A nanobody against holo-[acyl-carrier-protein] synthase

The starting design was a 120-residue nanobody lying across helices and a strand of holo-[acyl-carrier-protein] synthase from Eubacteriales. Nothing here was measured; all structures and outcomes were computed.

Target sequence: MIYGIGVDMVDISEFENLVKKLGKCFIEATFTKKEVELSVQHPEPIRFLAERFAVKEAVFKAIAHHTKAKTFDFRIVETLDDEARKPYVSINDSFKLIVEEAGICSIMVSLAKEKDYTIAFVIAQGA

Starting nanobody: QVQLQESGGGLVQAGGSLRLSCAASGSSISGFVVDWDRQAPGKQRELVATILPFNRTLYADSVKGRFTISRDNAKNTVYLQMNSLKPEDTAVYYCNALNISAWGGGGDYWGQGTQVTVSS

Modelled complex:
Amino acid sequence: MIYGIGVDMVDISEFENLVKKLGKCFIEATFTKKEVELSVQHPEPIRFLAERFAVKEAVFKAIAHHTKAKTFDFRIVETLDDEARKPYVSINDSFKLIVEEAGICSIMVSLAKEKDYTIAFVIAQGA
Amino acid sequence: QVQLQESGGGLVQAGGSLRLSCAASGSSISGFVVDWDRQAPGKQRELVATILPFNRTLYADSVKGRFTISRDNAKNTVYLQMNSLKPEDTAVYYCNALNISAWGGGGDYWGQGTQVTVSS
């Protein structure tokens, strides 16, 4: 059963401006260590992080009315790559509590990108 | 297009409180990253507080525990509650709204600033 859908589109240059303005504090508050480590291995680290930021926003939109949380820690939503280099949302210990409260059993994600933008599409599914 | 108007600045004694407002017109800033920055005479502009989408907040170390940033989407307004004010908080305070969503083409908007003066 589909519990929610989330879509977000991030302007890469504006995301870069945000990173430049807020610096390391924003990065550490928003991305997990794994996401940061993966980003420095990528040929376009800022675009990589913008994609993960769009996923975080899309996930929160998809699950917002299924949780009691008034605020969301963006690091709870961690996006990694599988062995086929497909992005997936990790169900780590922190996110597990949220998904169990909401009755969600899987999060599916698709990324699309253009020169100036990235789009994240998320489906939250329950049993 | 977004226009920002800061208000709530003024003269206050050390230990006092002020509440700054950043009212937006033209378009909603509910999904924007909104900052309060400040600039004292002869100094570089510094980030004071940030509110991200979904109300995640960040603070400069110098104001943690004393300042609180908040957002009222119904009024299209972001606030900075400043408590336990010190003379070193004296500055012009600026509101900045950054739209990193590609819906509507992005945008980086600034207010004109409001003066806060804390007397000893």

Numbering runs sequentially along each chain, without an antibody scheme. In CDR2, L52 and L58 rested on target F26, while F54 sat among target E57, F60, F72 and F74. CDR3 ran beside the strand, with I100 and A102 making backbone hydrogen bonds to target D11 and M9, respectively. Binder D35 and D37 formed salt bridges with target K21.

The first design carried L52V, at the CDR2 leucine resting on target F26. This variant was predicted to be a far worse binder than the start, which remained the working design. It could not be placed reliably on the target. Valine is shorter and branches nearer the backbone, so it may have fitted poorly against the ring.

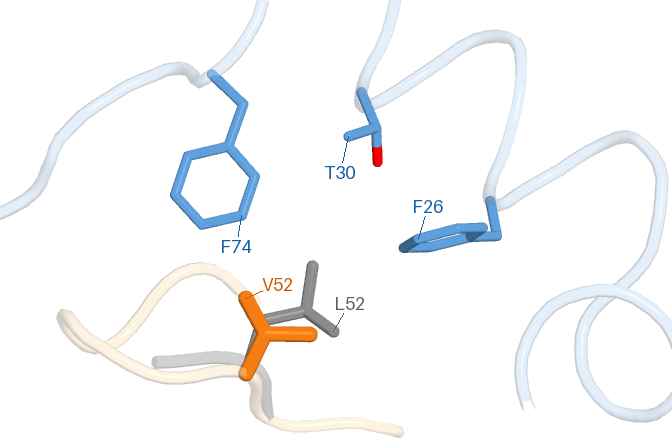
L52V laid onto the earlier pose, with the old side chain gray, the new one orange, and target F26, T30 and F74 blue. Each close-up shows one of several predicted models, with close polar atoms joined by dashes; a bond that most other predictions lack is treated as absent in the text.

L52T put threonine in place of the same leucine against target F26. With it present, the binder's hold was expected to loosen greatly, and the substitution was dropped. No dependable pose emerged. Threonine has roughly valine's shape plus a hydroxyl, probably a poor match for a hydrophobic patch.

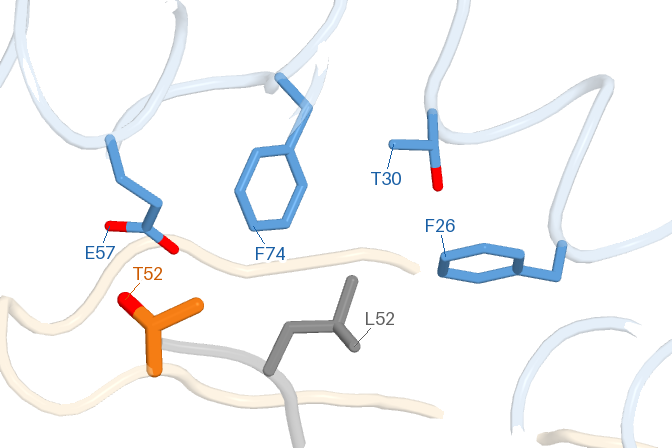
L52T with target F26, T30, E57 and F74.

L52H offered target F26 a histidine ring instead of the leucine. In the prediction, the binder ended up binding far worse, so L52 stayed. The binding mode was again uncertain. Together, these substitutions suggested that the site suited leucine's combination of reach, shape and nonpolar surface.

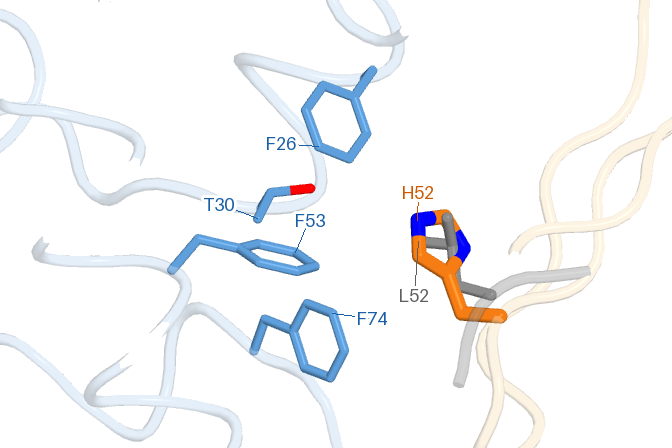
L52H laid onto the earlier pose, with target F26, T30, F53 and F74.

G31D+L98K changed a CDR1 glycine that had no consistent partner and a CDR3 leucine lying against target L18. When the pair was applied, contact with the target was predicted to strengthen, and this became the working design. Binder D31 still made no lasting contact, and K98 sat near the like charge of target K21. These contacts did not explain the gain, and neither substitution could be credited alone.

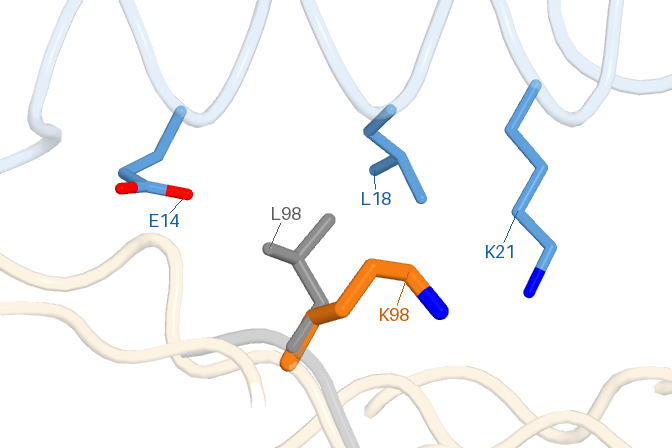
L98K with target E14, L18 and K21.

A102G removed a CDR3 methyl group that touched target M9 and Y117. There was reason to expect stronger binding, and the substitution joined the working design. G102 gave up that packing but kept the backbone hydrogen bond to target M9. Glycine's small size and flexibility may have let the loop settle more comfortably along the strand.

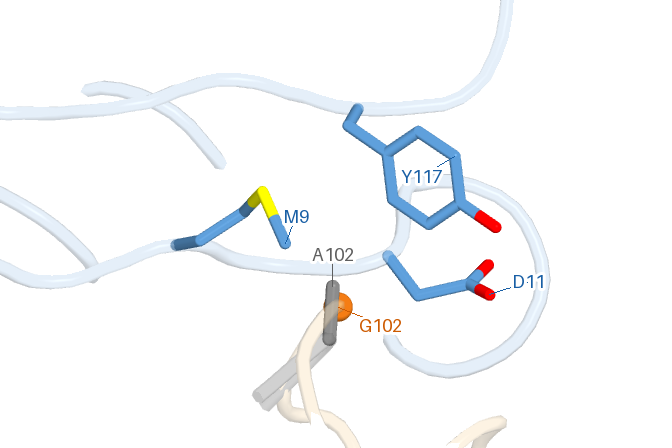
A102G with target M9, D11 and Y117.

V33A+L58N altered the CDR1 valine on target L18 and the CDR2 leucine on target F26. Carrying both, the modelled complex appeared far less stable than with the working design, and the pair was discarded. The model gave no trustworthy arrangement. Both substitutions reduced hydrophobic surface, and either could have been responsible.

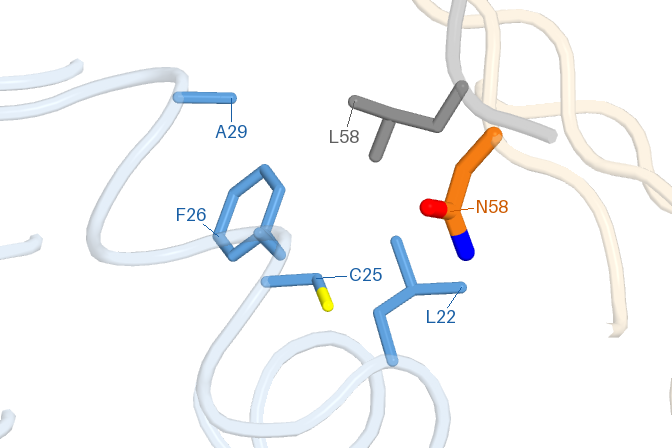
L58N with target L22, C25, F26 and A29.

G102W replaced the glycine whose backbone bonded to target M9. The variant was computed to be a far worse binder than the working design, which kept G102. No convincing pose was found. Since glycine had also outdone alanine, the likely trouble was bulk where the two backbones approached each other.

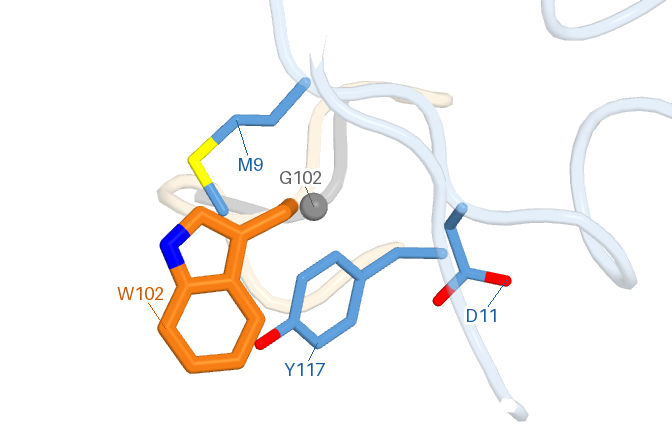
G102W with target M9, D11 and Y117.

R56Q exchanged a CDR2 arginine that lay near the likewise positive target R75. With glutamine present, the binder's hold was predicted to tighten greatly, and this became the working design. Q56 hydrogen-bonded to the backbone of target A29 and F74 and lay against target D73 and F74. Nearby, binder L52 reached target F74, while binder N55 bonded to the backbone of target K70 and touched target T71. Binder T50 lost its contact with target L22. Removing the repulsion while supplying a well-placed amide probably let CDR2 seat more closely.

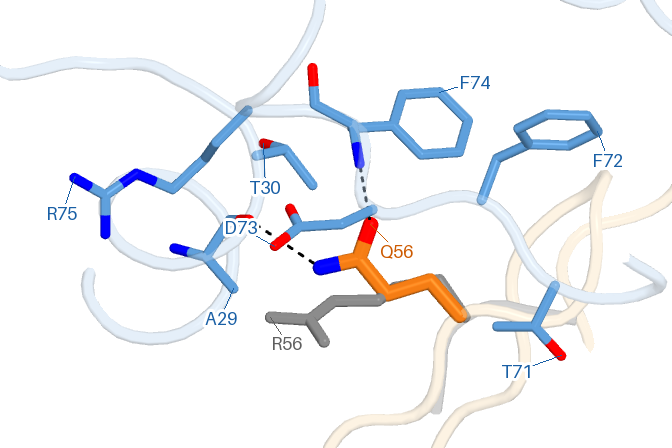
R56Q with target A29, D73, F74, R75 and their neighbours.

F54L changed the CDR2 ring nestled among target E57, F60, K61, F72 and F74. The binder ended up with weaker predicted binding than the working design, so F54 stayed. Leucine kept the aromatic partners and the backbone hydrogen bond with target F72, but no longer reached target E57 or K61. Binder N55 and Q56 also lost their packing against target T71 and D73, respectively. The larger ring apparently filled this pocket better.

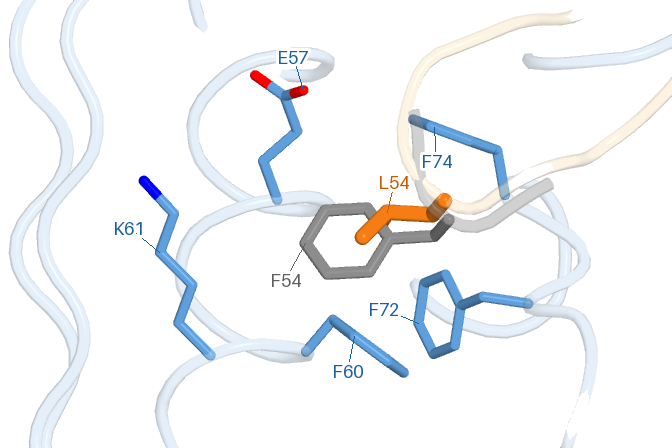
F54L with target E57, F60, K61, F72 and F74.

Q56N shortened the glutamine that bonded to the backbone of target A29 and F74. When it was applied, binding was predicted to weaken sharply, and the working design kept Q56. Asparagine only grazed the site, and binder N55 lost its bond to target K70, although binder T50 regained target L22. Being neutral was evidently not enough: the amide seemed to need glutamine's extra methylene to reach its partners.

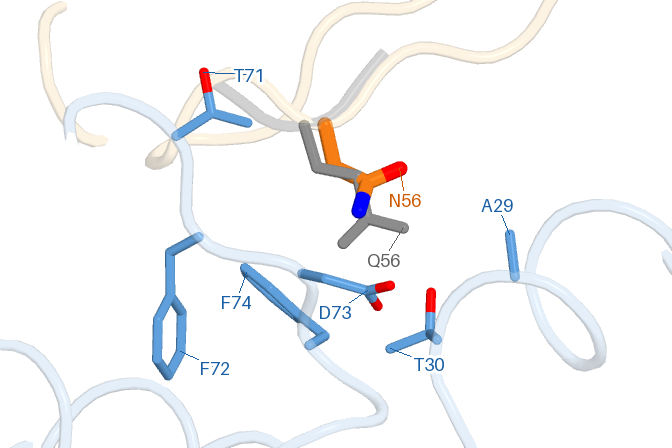
Q56N with target A29, T30, T71, F72, D73 and F74.

Q56L+I100R replaced that same hydrogen-bonding glutamine and the CDR3 isoleucine lying against target E14, L18 and F53. There was reason to expect much weaker binding, and neither substitution was kept. The binder's position was left unresolved. Leucine cannot form side-chain hydrogen bonds, and arginine brought charge to a largely hydrophobic spot, but their effects could not be separated.

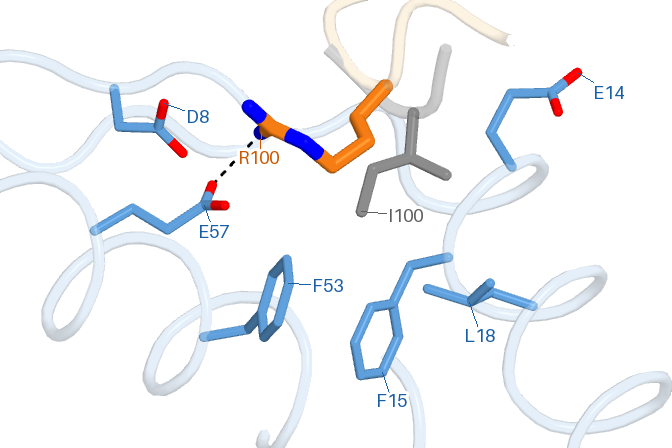
I100R with target D8, E14, F15, L18, F53 and E57.

S101N changed a CDR3 serine that only brushed target M9 and D11. Carrying it, the modelled complex appeared about as stable as before, and the working design stayed unchanged. N101 just skimmed target M9, while binder K98 picked up packing against target K21. This side chain probably contributed little in either form.

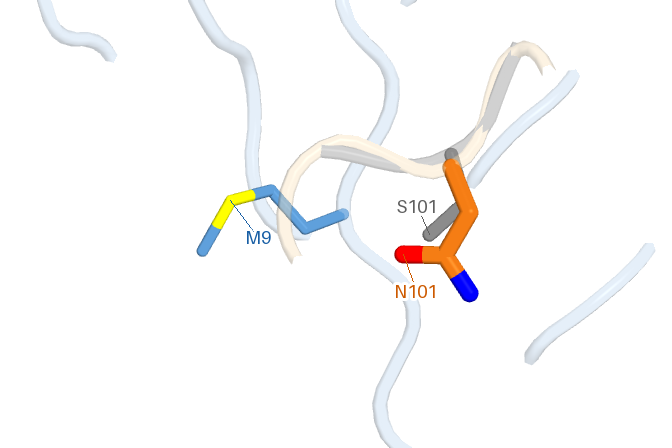
S101N with target M9.

Q56F+G102I replaced the glutamine bonded to target A29 and F74 and the glycine bonded to target M9. The variant was predicted to be a far worse binder than the working design and was set aside. F56 lay against target A29, D73 and F74 without the hydrogen bonds, and I102 hardly met target M9. Binder K98 and I100 both came off target L18, although binder T50 and L52 gained contacts with target L22 and F53, respectively. The new packing apparently could not make up for the losses, though neither substitution could be blamed alone.

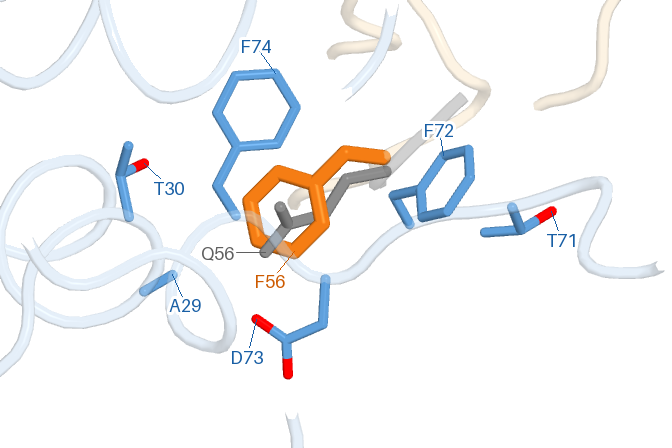
Q56F with target A29, T30, T71, F72, D73 and F74.

N99F replaced a CDR3 asparagine in glancing contact with target E14. With phenylalanine present, the hold was expected to loosen, so the working design kept N99. The ring engaged target E14 no more closely; binder T50 gained target L22, and binder N55 lost target T71. The local contacts offered no clear explanation.

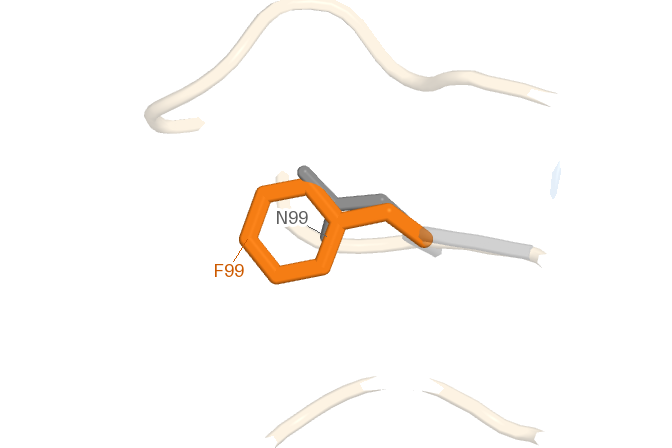
N99F, with no target residue near enough to be drawn.

V33T+L52I changed the valine on target L18 and the leucine on target F26 and F74. The binder ended up with far weaker predicted binding than the working design, and the pair was dropped. Both new residues kept those partners, and binder T50 gained target L22. However, binder N55 lost target K70 and T71, and binder Q56 lost target D73. Branching near the backbone at position 52 may have shifted CDR2, consistent with the valine and threonine results there, but V33T could also have contributed.

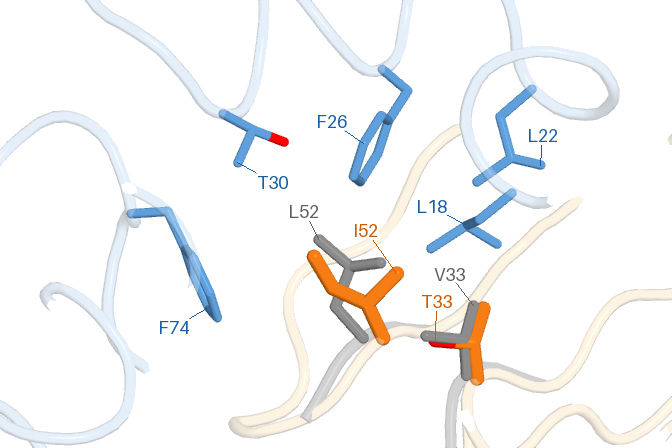
V33T+L52I with target L18, L22, F26, T30 and F74.

The best design overall carried G31D+R56Q+L98K+A102G and was predicted to bind far better than the start, with a confidently modelled interface.

Final nanobody: QVQLQESGGGLVQAGGSLRLSCAASGSSISDFVVDWDRQAPGKQRELVATILPFNQTLYADSVKGRFTISRDNAKNTVYLQMNSLKPEDTAVYYCNAKNISGWGGGGDYWGQGTQVTVSS

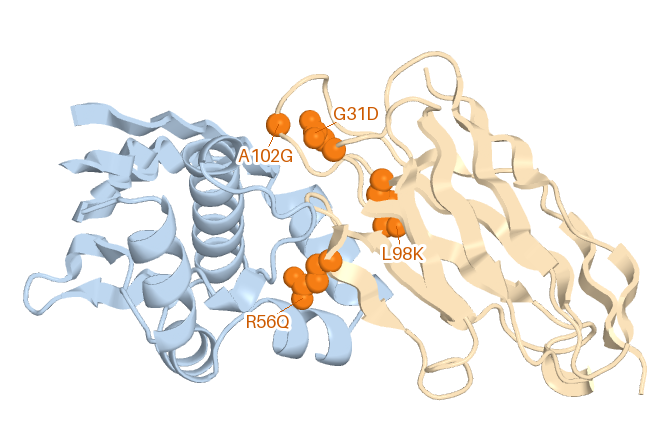
The whole final complex, with the target pale blue, the binder pale orange, and side chains that differ from the start as orange spheres.

The predictions favored a binder that covered the target's hydrophobic patches while hydrogen-bonding to its backbone. In CDR2, that meant leucine at 52 against target F26 and F74, phenylalanine at 54 in the aromatic pocket, and glutamine at 56, neutral and long enough to reach the backbone of target A29 and F74. In CDR3, it meant glycine at 102 beside target M9. Binder D31 and K98 were favored only as a pair. Hydrophobic V33, L58 and I100 looked worth keeping, though they were changed only in combinations, and the acidic D35 and D37 facing target K21 were never varied. The predictions argued against short or polar residues at binder position 52, leucine at 54, positive charge or a shorter amide at 56, phenylalanine at 99, and bulk at 102.